# Shaping a minibinder for an ArsR family regulator

The target is a bacterial transcriptional regulator of the ArsR family.

Target sequence: MTPLAPTDAEEMRSHATDAAQLLKAMANEKRLMILCMLAGGEQAVSDINAGMELSQSALSQHLAVLREEGLVQTRRSAQTIYYSLSPGPVQDIIAVLHRIYCVAP

The site is mostly helical and largely nonpolar. It runs from target M12, A16 and A20 past L23 and M26 to L32, M33, C36 and M37, and takes in L97 and Y101. Target R13, K24, E29 and E53 supply charges.

The binder has 71 residues, forming an opening loop and two helices.

Starting sequence: SNFYFFSEKEKEFFKELGELLEKLADRIKEIIEKFEKLLAEGNSKEAIEQFIKDMAEVAQILIDFLEEKAQ

Folding the sequences together gives this model.
């Protein structure tokens, strides 16, 4: 086996760190439900709230975590804010979970 | 209906998955710390071999959980 170059070790560390951060951001029943609701496309905050058994303040806190960790992104259209899954691995992971374990309307 | 309703079984699945993901995230942080320590000690081959083994174990735990729940 060829010795691993220093940049390979840094890449391994970086990918594992990213994986841990992704899992930590997803590690909550309510946040997983929100991500699953977004699997089919973007949703306005009011539509997300209507599908959740959360106060508006609790929903806002969970959305902030997802936003800070880069799992969701926002788009403004007039006075409405829409949430969607960020590009990258979260879309693939949630799509698999949604197809197998989630029921959508 | 525009509302997304989760069954009690789906809510239970998400609760269990969330708890598992928390443990796996913590485990990955421990794996990184061990990797860093072995590298600092000059044990690069051991560091790489142990890191790969540990990360494969994490992946297998998640796979086993999902396969159990898919039945």
């Amino acid at each position: 086996m060829t010795p691993l170059a220093p940049t390979d070790a840094e890449e391994m560390r970086s990918h594992a760190t990213d994986a841990a951060q992704l899992l930590k951001a997803m590690a909550n029943e309510k946040r997983l439900m929100i991500l699953c609701m977004l699997a089919g496309g973007e949703q306005a905050v009011s539509d997300i709230n209507a599908g959740m058994e959360l106060s508006q303040s609790a929903l806002s806190q969970h959305l902030a975590v997802l936003r800070e960790e880069g799992l969701v992104q926002t788009r403004r259209s007039a006075q409405t804010i829409y949430y969607s899954l960020s590009p990258g691995p979260v879309q693939d992971i949630i799509a698999v979970l949604h197809r197998i374990y989630c029921v959508a309307p | 209906s525009n509302f997304y309703f989760f069954s009690e079984k789906e809510k239970e699945f998400f609760k269990e998955l969330g708890e598992l993901l928390e443990k796996l995230a913590d485990r990955i942080k421990e794996i990184i710390e061990k990797f860093e320590k072995l590298l600092a000690e000059g044990n690069s081959k051991e560091a790489i071999e142990q890191f790969i083994k540990d990360m494969a174990e994490v992946a297998q735990i998640l796979i086993d959980f999902l396969e159990e729940k898919a039945q």

All structures and changes in binding described here are computed predictions, not experimental observations. Each candidate is made from, and compared with, the best design so far, called the baseline. Replacements always refer to binder residues.

## Candidate 1

A25->E with M55->I lowers predicted affinity. Binder A25, in the first helix, lies against target L23 and K24. Glutamate also reaches A20, but binder E22 loses its salt bridge to K24, suggesting that a larger, charged group disturbs this spot. Position 55 has no steady target contact either way, though it could contribute.

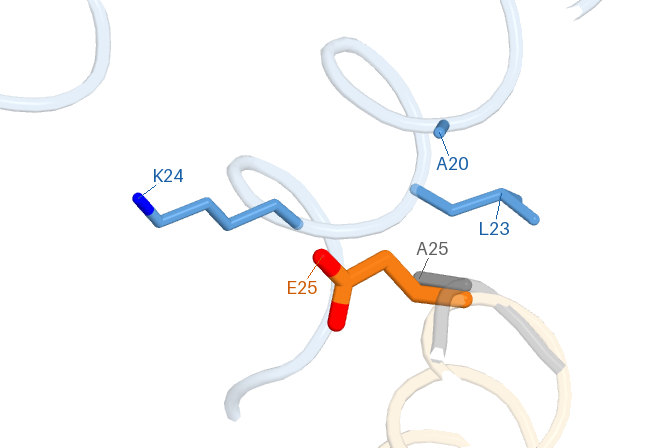
A25->E beside target A20, L23 and K24, with the old side chain gray, the new one orange and target residues blue. Here and below, any dashes link polar atoms that lie close in one sampled model; some don't hold up in repeat predictions, and the text doesn't count them.

## Candidate 2

With Y4->F, K15->R, I28->A and K69->Y, predicted affinity is lower. Binder F4 gains contact with target M37, and R15 pairs with target E29. However, alanine at 28 gives up most of isoleucine's packing against target A16 and A20, which may outweigh those gains.

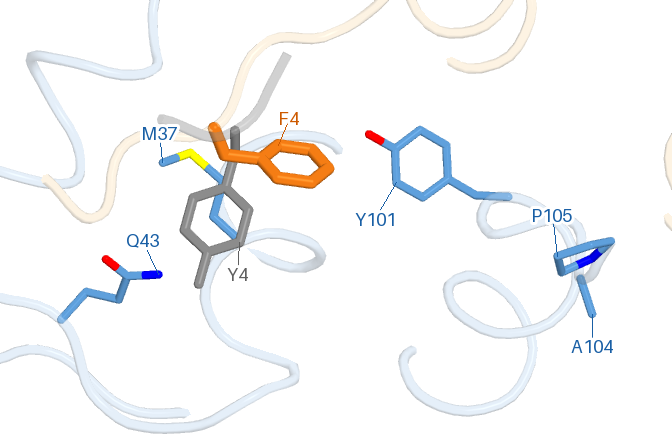
Y4->F with target M37, Y101 and A104.

## Candidate 3

Y4->N and E22->D leave predicted affinity about the same. The shorter acid still pairs with target K24, and position 4 loses only a glancing contact with target G51. The baseline stands.

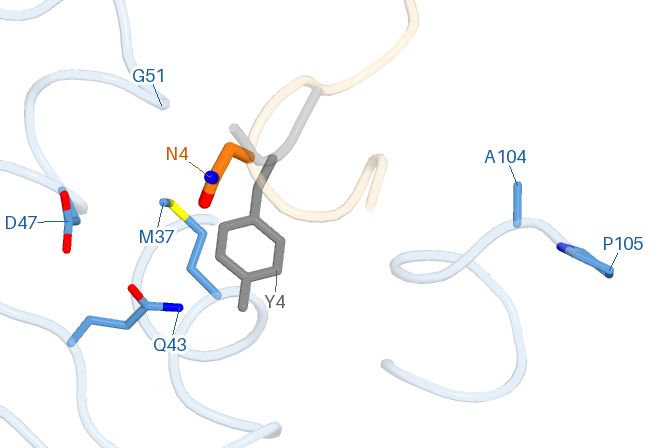
Y4->N with target M37, D47 and G51.

## Candidate 4

F3->V, F51->V and L66->F give lower predicted affinity. Binder V3 gains target A50 and F66 settles against target L97, but positions 51 and 28 both lose target A16, and the salt bridge to target K24 disappears. Looser packing along that target helix is a plausible cause.

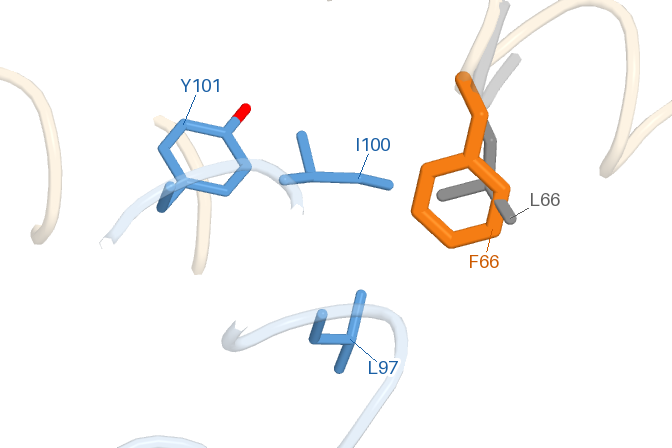
L66->F with target L97, I100 and Y101.

## Candidate 5

After Y4->N, E10->Q and K11->L, predicted affinity is essentially unchanged. Binder Q10 hydrogen-bonds to the backbone of target Y101, while position 11 trades a salt bridge with target E53 for contact with M33. These effects may offset each other, and nothing is carried forward.

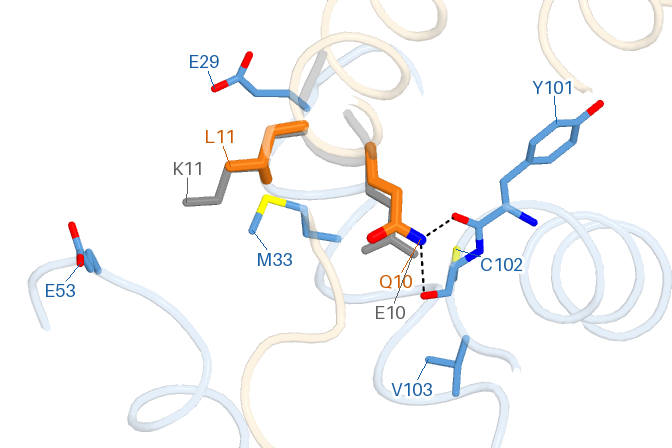
E10->Q and K11->L with target M33, E53 and Y101.

## Candidate 6

The loop replacements F5->I and F6->L lower predicted affinity. Binder F6 spreads its ring across target M33, C36 and M37, whereas leucine reaches only M33. Neither residue at 5 steadily touches the target, so the lost ring at 6 is the likelier cause.

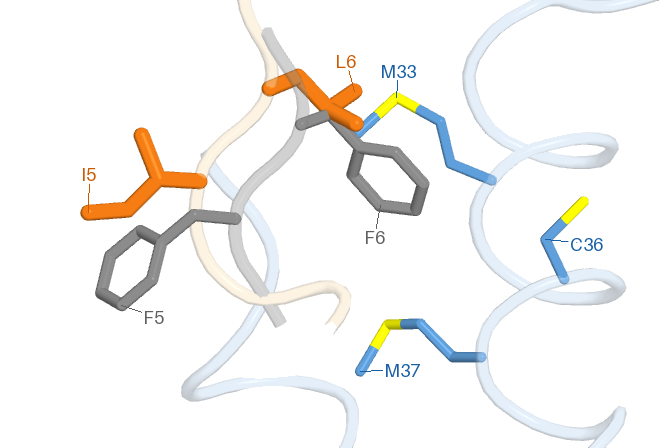
F6->L and F5->I with target M33, C36 and M37.

## Candidate 7

Combining Y4->Q, F6->L, G18->F and E36->D makes predicted affinity far lower. Binder F18 presses on target A27 and N28, which glycine only grazed, and the binder shifts. Its L6 makes no steady contact, and its F14 loses target E29 and M33. Added bulk at 18 may displace a binder whose loop is already weakened.

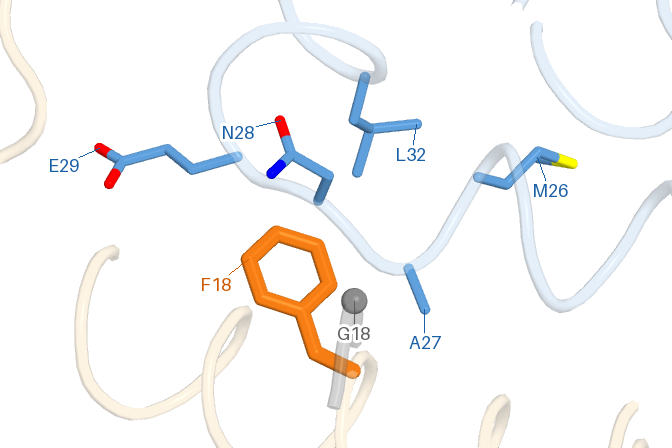
G18->F with target A27, N28 and L32.

## Candidate 8

E10->L, L17->Q and K69->R yield far lower predicted affinity. The binder cannot be placed reliably, so its new contacts are unknown. Binder L17 normally meets target L32 and L97, and burying a polar amide among these leucines is probably costly, although that replacement is not tested alone.

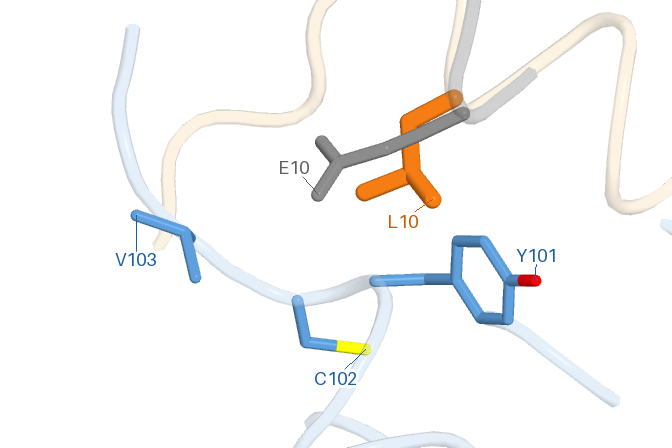
E10->L with target Y101, C102 and V103.

## Candidate 9

With E10->Q and E22->D, predicted affinity is higher. Binder E10 only brushes target Y101, but glutamine, which can donate a hydrogen bond, engages its backbone. Binder D22 preserves the salt bridge to target K24. Each replacement appeared earlier without benefit, so Y4->N may have masked a gain, or both may be needed. This candidate becomes the baseline.

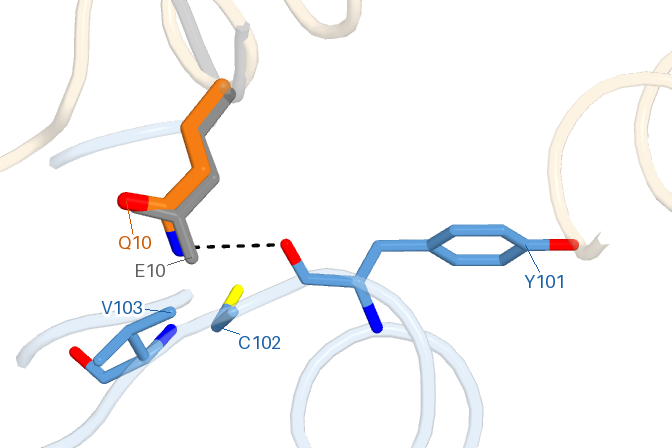
E10->Q with target Y101, C102 and V103.

## Candidate 10

F5->I and D26->N make little difference to predicted affinity. Position 5 still lacks a steady contact. Binder D26 forms a salt bridge with target K24 in this baseline, and asparagine substitutes a hydrogen bond that may serve about as well. Neither replacement is kept.

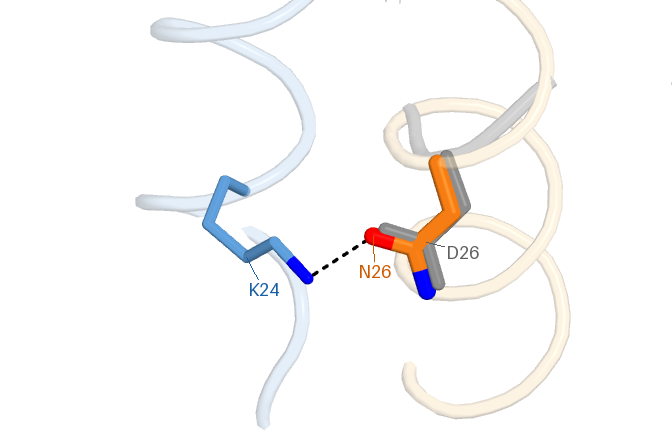
D26->N with target K24.

## Candidate 11

Q10->E together with L21->F holds predicted affinity roughly level. Phenylalanine adds target L23 to leucine's contacts with M26, A27 and L32, while position 10 loses its hydrogen bond to target Y101. A gain and a loss may cancel, and the baseline is retained.

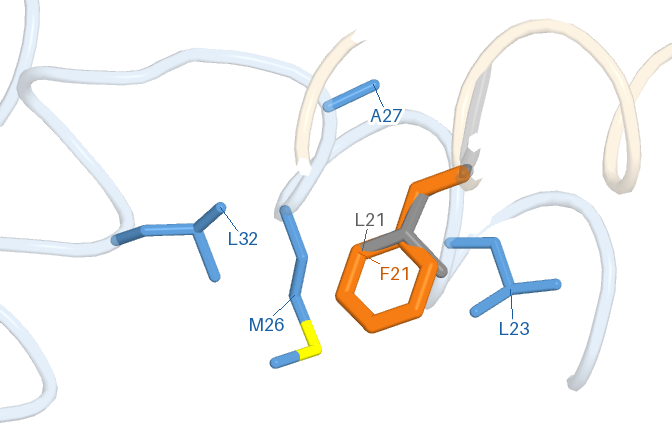
L21->F with target L23, M26, A27 and L32.

## Candidate 12

For K15->Y, I28->M, I32->V and A70->V, predicted affinity is lower. Position 28 moves from target A16 toward A19, position 32 exchanges target T17 for R13, and binder A25 loses target A20. Contacts at 15 and 70 are unchanged, which suggests that the isoleucines fit this shallow, alanine-rich surface better.

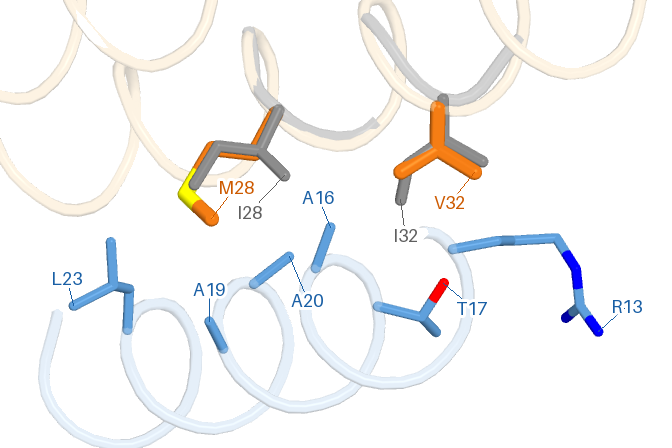
I28->M and I32->V with target R13, A16, T17, A19 and A20.

## Candidate 13

K11->Q, K45->Q and F51->H produce higher predicted affinity. Binder Q11 rests on target M33 instead of pairing with E53, and Q45 has no steady contact here. Histidine at 51 keeps target M12 but loses A16, as valine did. This time, however, binder M55 covers A16, while binder I28 and I48 gain target A19 and M12, respectively. This repacking may explain the gain. All three replacements enter the baseline.

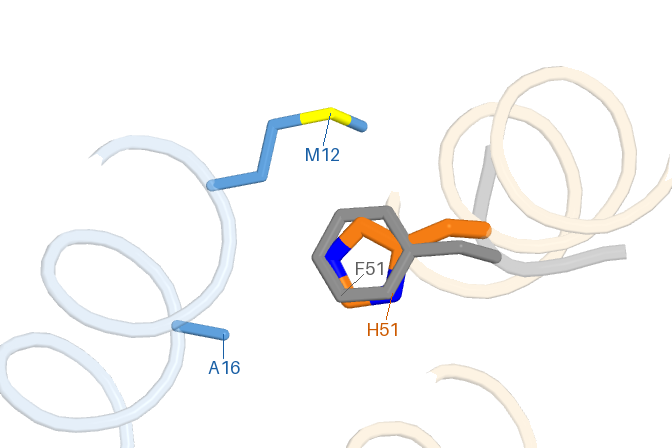
F51->H with target M12 and A16.

## Candidate 14

Q11->E, S44->E, L66->I and K69->E leave predicted affinity much as it was. Binder I66 leans on target L97, and E69 makes a backbone hydrogen bond with target Y101. Against that, binder E11 approaches the like charge of target E29, and F6 loses target C36. The effects appear to balance, so the baseline stays.

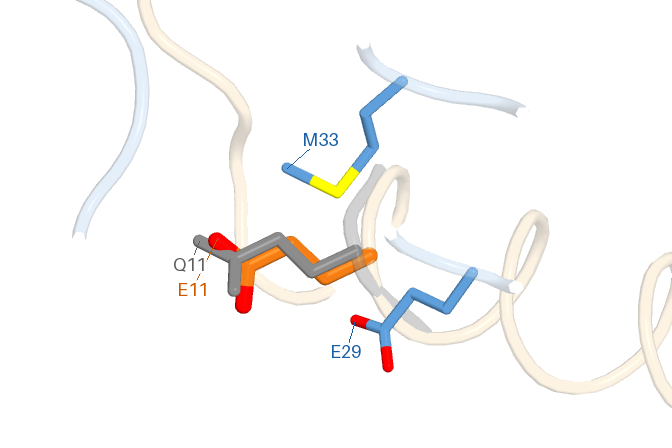
Q11->E with target E29 and M33.

## Candidate 15

With L21->F, D26->N, E36->D and I48->V, predicted affinity is higher. The ring at 21 again reaches target L23, now with binder Q10 retained, and binder F5 gains target M37. The shorter D36 and V48 keep their target partners, while N26 only skims target K24. Fuller nonpolar packing at 21 is a reasonable explanation, though it is not isolated. All four replacements are carried forward.

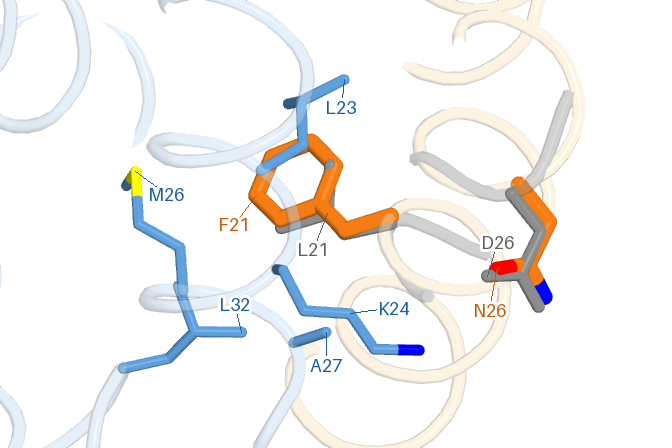
L21->F and D26->N with target L23, K24, M26, A27 and L32.

## Candidate 16

F21->W, F35->L and S44->N send predicted affinity far lower. Tryptophan extends to target I93 and L97, but leucine at 35 leaves target A9 and M12 for R13. Binder F5 and I28 also lose target M37 and A19, respectively. An oversized ring at 21, the missing ring at 35, or both could be responsible.

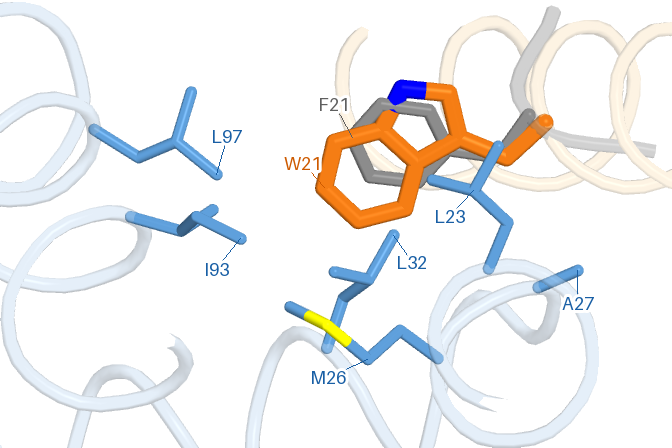
F21->W with target L23, M26, L32, I93 and L97.

## Candidate 17

Q10->N and F14->Y result in lower predicted affinity. The shorter amide touches target Y101 without the backbone hydrogen bond. Tyrosine keeps phenylalanine's contacts with target E29, L32, M33 and C36, but the binder's loop loses contacts with target C36, M37 and G51. The missing bond or a hydroxyl in a mostly nonpolar patch may be the cause.

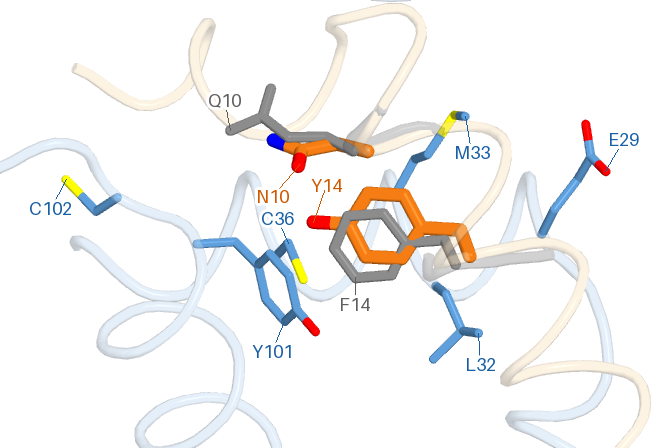
F14->Y and Q10->N with target L32, M33, C36 and Y101.

## What the target wants

Candidate 15 is the best design overall, with far higher predicted affinity than the start. It carries E10->Q, K11->Q, L21->F, E22->D, D26->N, E36->D, K45->Q, I48->V and F51->H.

Final sequence: SNFYFFSEKQQEFFKELGELFDKLANRIKEIIEKFDKLLAEGNSQEAVEQHIKDMAEVAQILIDFLEEKAQ

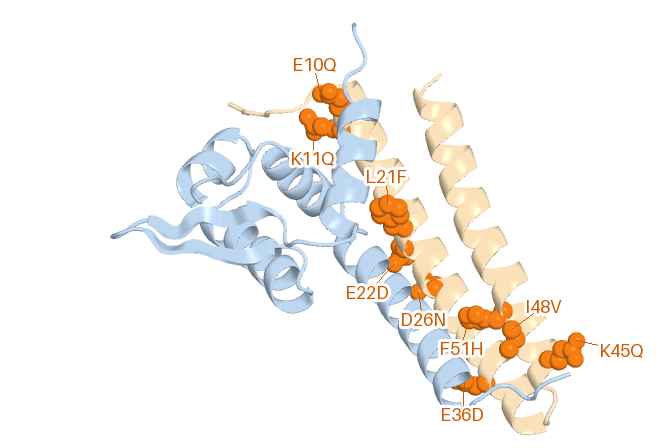
The final complex, with the target pale blue, the binder pale orange and side chains that differ from the start as orange spheres.

Because replacements come in groups, preferences at single positions are inferences. The predictions favor a long nonpolar face on the binder. F6 and F14 cover the patch around target M33 and C36, L17 meets target L32 and L97, and F21 spans target L23 to L32. Farther along, binder I28 and I32 fit around target A16, and F35 covers target A9 and M12, supported by V48, H51 and M55 from the binder's second helix.

Around this face, the predictions favor glutamine at binder position 10 for the backbone of target Y101, and they accept glutamine at 11 against target M33. Short acids at 22 and 36 suffice to pair with target K24 and R13.

The predictions disfavor bulk at binder positions 18 and 25, leucine in place of the rings at 6 and 35, added polarity at 14 and 17, alanine or methionine at 28, and tryptophan at 21. New contacts seldom raise predicted affinity when established packing is lost along the way.